The starting design was a 120-residue nanobody set against a helix and neighbouring loops of an anti-sigma factor antagonist from Promicromonosporaceae.

Target sequence: MDHDSSSDPGPNSGIASRTTEEATVLTLWGEVDAALREAASDAMAALAGRGTAHPIVLDTRDVTFIDSSGVAFILQVYMLGQETGTSVSLYQPSEAVAEVLEMVGMGGRIPLAEAEPAGRAG

Starting binder sequence: QLQLVESGGGLVQAGGSLRLSCTASGRVAAMGWFRQGPGKEREFVARILWTSGITYYADSVKGRFTISRDNAKNTLYLQMNSLKSEDTAVYYCAAKEKLTPGSFYNFDSWGKGTRVTVSS

Predicted structure:
Amino acid sequence: MDHDSSSDPGPNSGIASRTTEEATVLTLWGEVDAALREAASDAMAALAGRGTAHPIVLDTRDVTFIDSSGVAFILQVYMLGQETGTSVSLYQPSEAVAEVLEMVGMGGRIPLAEAEPAGRAG
Amino acid sequence: QLQLVESGGGLVQAGGSLRLSCTASGRVAAMGWFRQGPGKEREFVARILWTSGITYYADSVKGRFTISRDNAKNTLYLQMNSLKSEDTAVYYCAAKEKLTPGSFYNFDSWGKGTRVTVSS
């Protein structure tokens, strides 16, 4: 059976942003590495354009692999929150994400979100 | 070589509770519990990242077992509540001394195990 990757429901890996009434949600999935540089840049631009009105939630539960490029993106989001007074939290980080954050000295530094972000069933 | 010493195993009736402990002889980055039941392969039970305290559980134990650690005592715990006969196994403590990318399941050191028997 032939599969056209352009007709799949979405790419195997990615970074996407969405805005809800309660938060700006960044969803990361698959292999988060340098191949996602443009997606990461787009997400940062979207955050900067929003200002500080909404908390930022990083939904990383579907990340299967993450390298230094992916960690740098998460840290950029965290630093933006620190600089603008906007809260940043992690929703159900995958083992890959949690392990890497622990490795780089960020263990326990980004608080966990308790509730599933609006607009995603889980 | 990192030494891991488990304790707390024993015989308990179904519905009962036990608390397992595991003391590590040196620094750890992550620790966990695995178990091997009669005629079964060793399976993951729970793990914890040492600094952040973030925990992960197998579906079969979620809600009944709680993994925790005491940094000052360098000791890992597993609180097991609502025990079932299916929980009968040798429980092994495992540790990872240093995290490497993408190898969270590859524990470097293992204890000798402590036996838990749940009678009906």

All structures and binding changes were computed rather than measured, and reflect how a predictive model rated each variant's interface. Residues are numbered sequentially along each chain, not by an antibody scheme.

The target helix presented three glutamates: Glu95, Glu99 and Glu102. In the binder's second recognition loop, CDR2, the backbones of Trp50, Thr51 and Ser52 hydrogen-bonded to target Glu102, while nearby Leu49 and Tyr56 rested against the helix. Binder Arg47 formed a salt bridge with target Glu95, and the third loop, CDR3, added packing through Leu99, Pro101, Phe104 and Tyr105. Each variant was made from the best design so far, called the parent sequence.

Taken as a whole, the S52H/Y105R variant was predicted to bind less tightly than the parent sequence. It could not be placed reliably on the target. Binder Ser52 had hydrogen-bonded to target Glu102 beside Gly107, and binder Tyr105 had touched target Glu95. Histidine may have crowded the serine's niche, but the two mutations could not be judged separately.

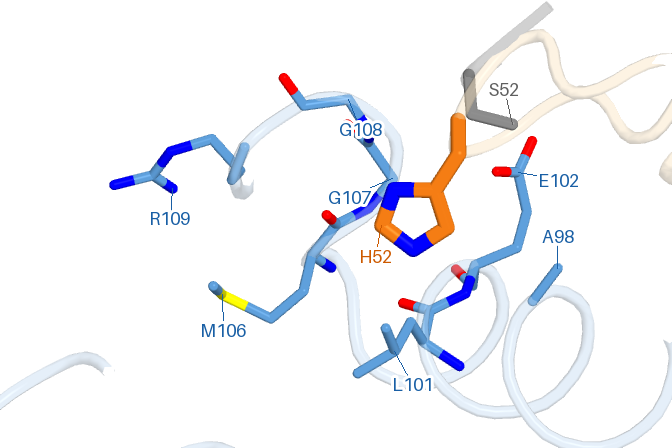
S52H overlaid on the parent pose near target Glu102 and Gly107, with the old side chain gray, the new one orange and target residues blue. Only one of the repeated predictions is pictured each time, with dashes for its possible hydrogen bonds; the text goes by what most predictions agree on, which may be fewer bonds.

When P101Q and F104Y were made, predicted recognition of the target improved. Binder Pro101 had leaned on target Met103, whereas the longer, polar glutamine hydrogen-bonded to the backbone of target Ile66. Binder Tyr104 kept the ring's packing against target Glu95 and Glu99 and added Ala96. Either gain may have outweighed the loss of a hydrogen bond from binder Thr51 to target Glu102. Both mutations were carried forward.

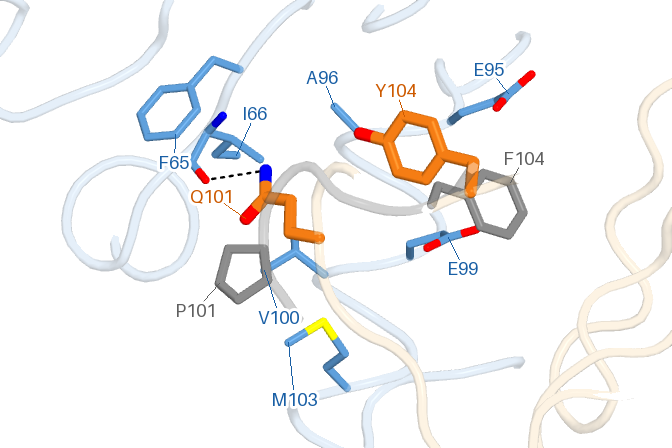
P101Q and F104Y with target Ile66, Glu95, Ala96, Glu99 and Met103.

The L49G/Q101V variant's modelled grip was far looser than before, and no dependable pose emerged. Glycine removed the side chain that had covered target Ala98, Glu99 and Glu102, while valine lacked the amide suited to bonding with target Ile66. Either loss could have been responsible.

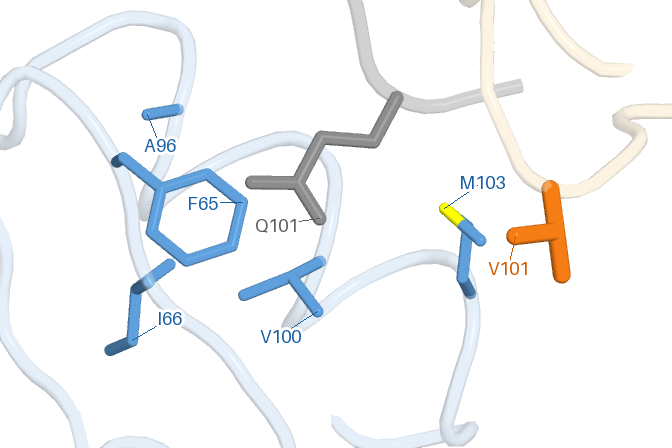
Q101V overlaid on the parent pose near target Phe65, Ile66 and Val100.

The Y104N variant, modelled in complex with the target, was seemingly a weaker binder. Asparagine made no lasting contact where tyrosine had lain across target Glu95, Ala96 and Glu99. Binder Tyr105 also lost a hydrogen bond to target Glu95, although binder Gln101 gained contact with target Met103. The short side chain probably could not replace the ring's broad surface.

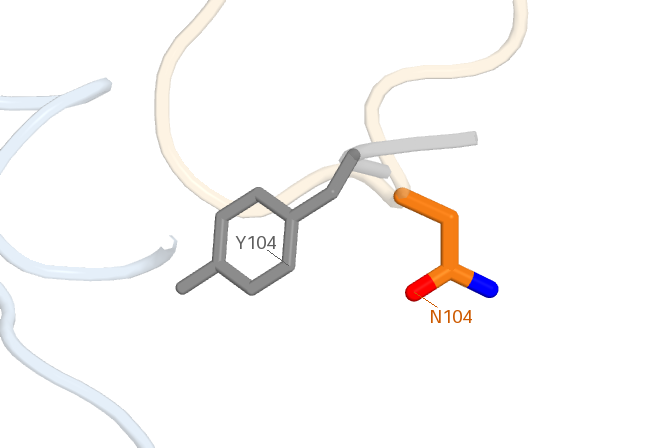
Y104N with the parent binder overlaid on the new pose and no target residue near enough to draw.

Taken together, L49D and Y56R were predicted to make binding much weaker than in the parent sequence, and left the pose uncertain. Aspartate put a negative charge where leucine had packed beside target Glu99 and Glu102, inviting repulsion. Arginine replaced a tyrosine that had hydrogen-bonded to the backbone of target Pro93 and Ser94 and rested on Ser94 and Glu95, a fit that a flexible chain might not reproduce.

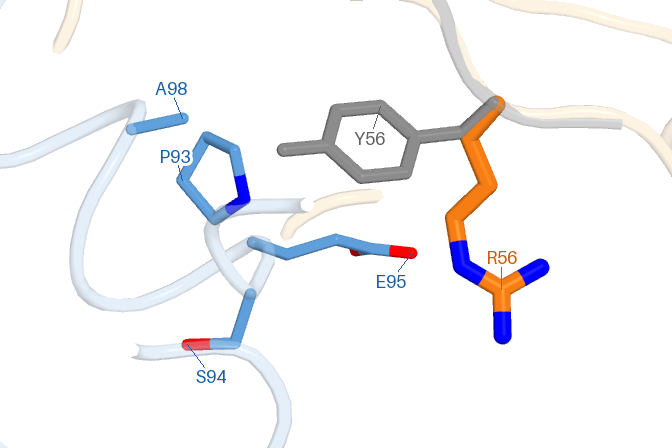
Y56R overlaid on the parent pose beside target Pro93, Ser94, Glu95 and Ala98.

With S52H and Y104K, computed recognition deteriorated sharply, and no convincing complex formed. The binder gave up both the serine hydroxyl directed at target Glu102 and the ring lying over target Glu95, Ala96 and Glu99. Any attraction between lysine and those glutamates was apparently too little to compensate.

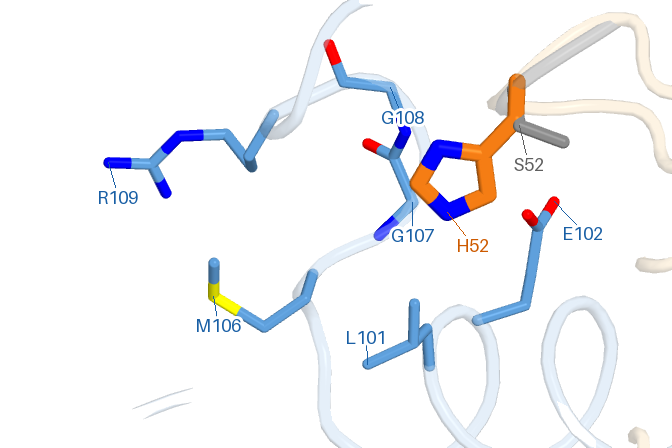
S52H overlaid on the parent pose near target Glu102, Met106 and Gly107.

The S52Y variant's predicted grip was far looser than the parent's, with no trustworthy pose. This single mutation isolated the importance of binder position 52. Serine had fitted against target Gly107 while bonding to Glu102 through both backbone and side chain. Tyrosine also has a hydroxyl, but carries it beyond a bulky ring, probably too far out to serve the same purpose.

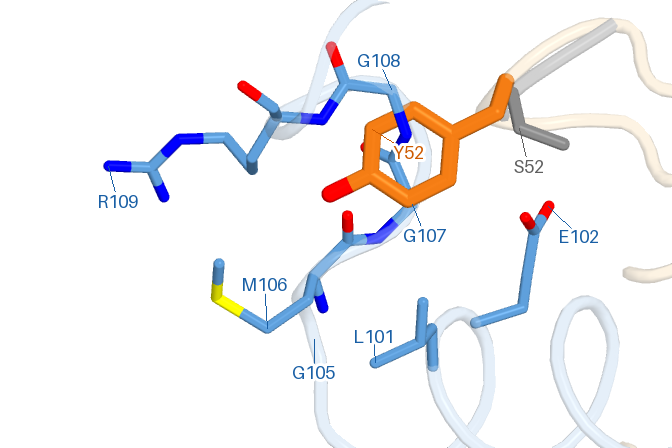
S52Y overlaid on the parent pose near target Glu102, Gly107 and Gly108.

Modelled with the target, the S52A/Y104R variant appeared a much weaker binder and found no settled position. Alanine was small enough for the serine's site but had no hydroxyl for target Glu102, while arginine replaced the ring that had packed along the target helix. Small size alone might therefore be insufficient at binder position 52, although the second mutation prevented a firm conclusion.

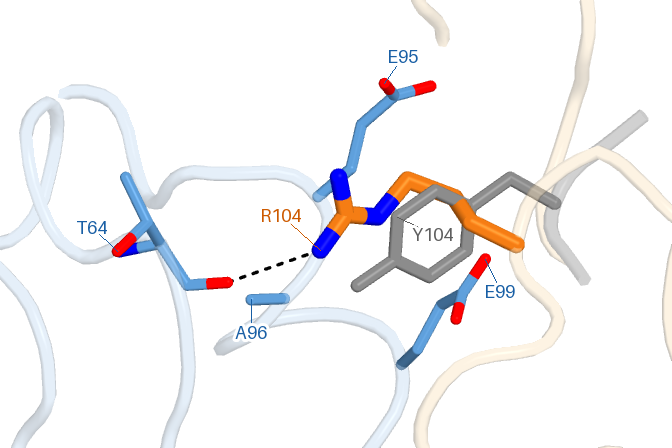
Y104R with target Thr64, Glu95, Ala96 and Glu99.

As a pair, L49R and W50F were expected to leave the binder far less tightly bound than the parent sequence. Its placement was unresolved. Arginine offered a complementary charge to target Glu99 and Glu102, but glutamates also have nonpolar stems, and these, with target Ala98, may have suited leucine better. Phenylalanine could also have disturbed the loop where binder Trp50 had bonded to target Glu102.

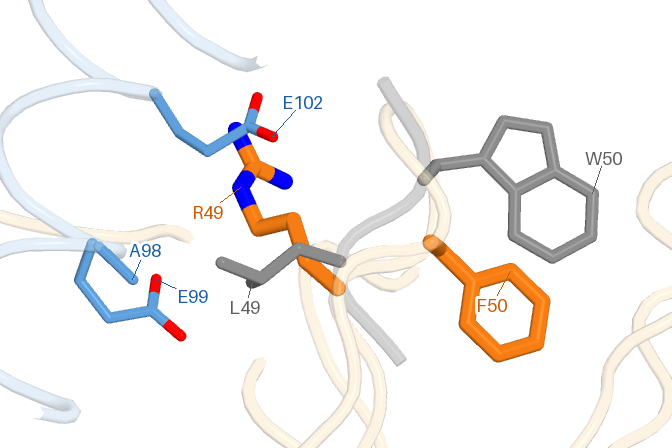
L49R and W50F with target Ala98, Glu99 and Glu102.

When W50S was made, predicted recognition deteriorated greatly, and the binder could not be positioned with confidence. Binder Trp50 had engaged target Glu102 through its backbone, which serine retained, so the contacts did not explain the loss. The large indole may have helped to maintain the loop's shape.

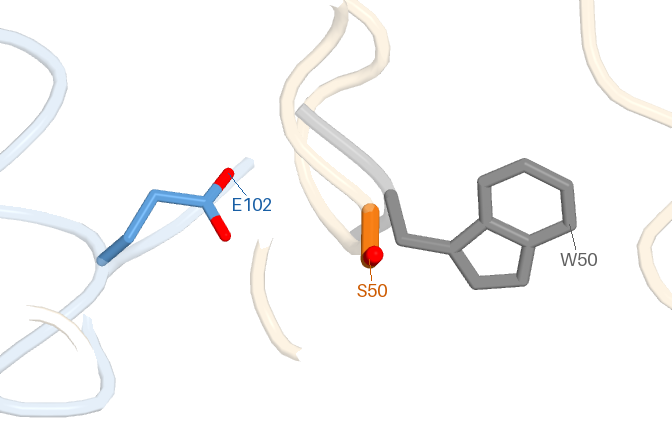
W50S beside target Glu102.

The T55A/T100V variant's computed grip was tighter than before. Neither threonine nor alanine at binder position 55 made sustained contact, and both residues at position 100 only grazed target Glu99. Binder Tyr56 regained packing against target Ala98, so removing the two hydroxyls may have subtly adjusted the loops, but the direct contacts offered no explanation. Both mutations joined the parent sequence.

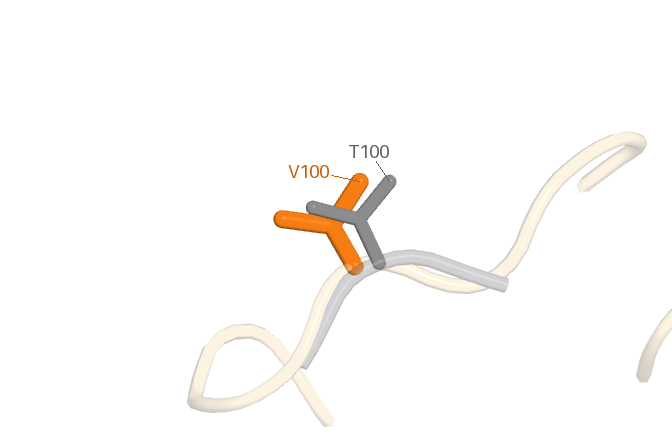
T100V, with no target residue close enough to be drawn.

The R47L/T51N variant, modelled against the target, seemed a far weaker binder and lacked a reliable pose. Leucine could not form the salt bridge that binder Arg47 made with target Glu99 in this parent. Asparagine replaced a branched threonine that had nestled against target Glu102 and Gly107. Lost charge pairing, altered loop fit or both may have mattered.

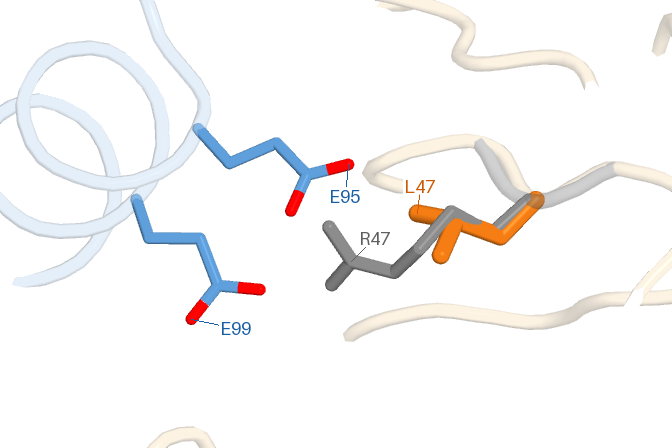
R47L overlaid on the parent pose near target Glu95 and Glu99.

Taken as a whole, the Q101P/Y104F variant was predicted to bind less tightly than the parent sequence. It restored two starting residues. Proline exchanged glutamine's contacts with target Phe65 and Ile66 for packing on Met103. Phenylalanine touched only target Glu99, whereas tyrosine had also covered Glu95 and Ala96 and hydrogen-bonded to the Ala96 backbone. The reversal supported the earlier gain without separating the two contributions.

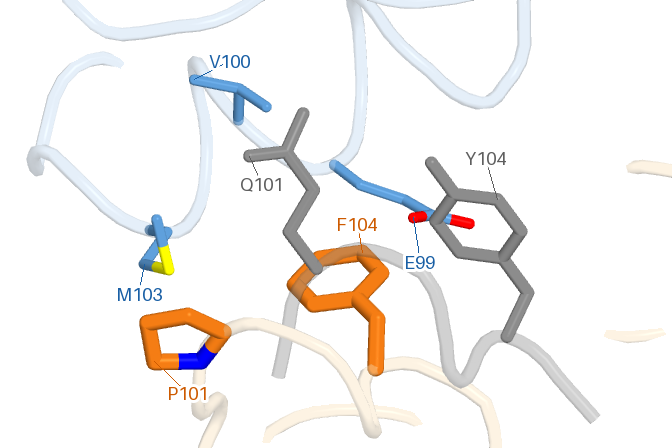
Q101P and Y104F near target Glu99, Val100 and Met103, with the parent binder overlaid on the new pose.

With L49V and Y56L, modelled recognition fell steeply, and no clear binding arrangement remained. Valine had less reach than the leucine spanning target Ala98, Glu99 and Glu102. Leucine at binder position 56 lacked the ring and hydroxyl that had engaged target Pro93 and Ser94. Hydrophobic character alone was apparently insufficient at one or both sites.

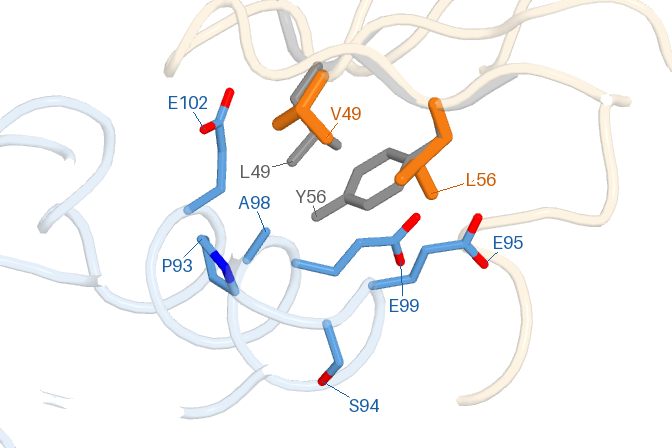
L49V and Y56L overlaid on the parent pose near target Pro93, Ser94, Ala98 and Glu102.

The Y105R variant's predicted grip was tighter than before. A hydrogen bond to target Glu95 became a salt bridge, which plausibly suited this acidic patch better. The mutation was carried forward. Its benefit here suggested that S52H had caused the loss when the two were combined, although the parent sequence had since changed.

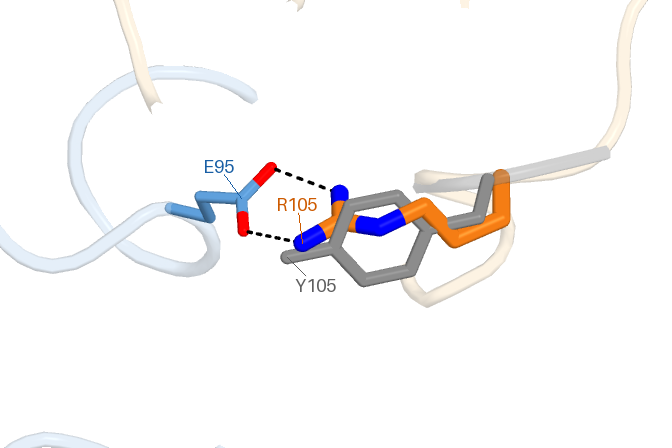
Y105R beside target Glu95.

The R47H/S52Y variant, modelled in complex, was seemingly a much weaker binder. Arginine's salt bridges with target Glu95 and Glu99 gave way to a histidine hydrogen bond with Glu95. Binder Tyr52 kept the backbone bond to target Glu102 and added packing on target Ala98, Gly108 and Leu112, but lost serine's side-chain bond. Binder Thr51 lost its packing, and binder Ile54 shifted from target Ala98 to Pro93. The added contacts, including a salt bridge from binder Lys96 to target Glu99, apparently could not repay these losses.

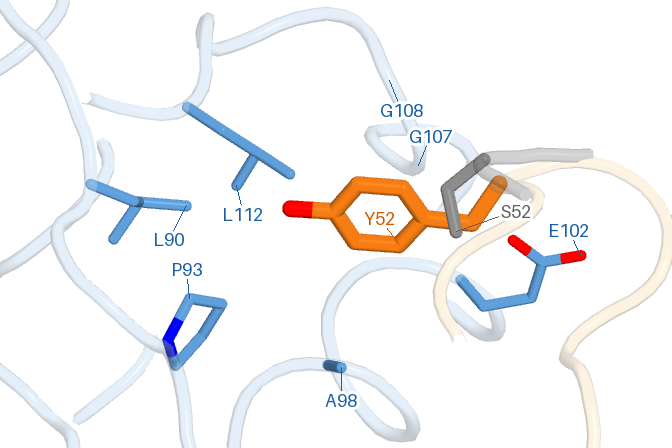
S52Y with target Ala98, Glu102, Gly107, Gly108 and Leu112.

The best design thus carried T55A, T100V, P101Q, F104Y and Y105R. It was predicted to bind far better than the starting design, with moderate confidence in the modelled interface.

Final binder sequence: QLQLVESGGGLVQAGGSLRLSCTASGRVAAMGWFRQGPGKEREFVARILWTSGIAYYADSVKGRFTISRDNAKNTLYLQMNSLKSEDTAVYYCAAKEKLVQGSYRNFDSWGKGTRVTVSS

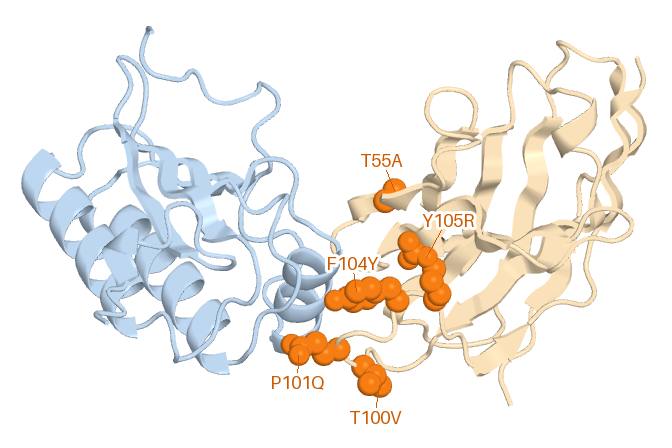
The whole final complex, with the target pale blue, the binder pale orange and side chains that differ from the start as orange spheres.

The predictions favored a binder that met the target's glutamates in two ways: arginines at positions 47 and 105 for the Glu95 and Glu99 patch, and an intact Trp50, Thr51 and Ser52 loop for hydrogen bonding to target Glu102. Around these, they favored binder Leu49 for nonpolar packing, tyrosines at 56 and 104 for broad contact, and Gln101 for reaching the backbone of target Ile66. Binder Ala55 and Val100 helped as a pair, perhaps indirectly.

The evidence was clearest at binder positions 50, 52, 104 and 105, which were each changed alone. The changes to avoid were shrinking Trp50, enlarging Ser52 and removing the ring at 104, and, on the evidence of paired mutations, replacing Arg47, Leu49 or Tyr56. Even on this acidic surface, added positive charge was favored only at position 105, where it formed a salt bridge, and every variant that put it at 49, 56 or 104 was predicted to bind far more weakly.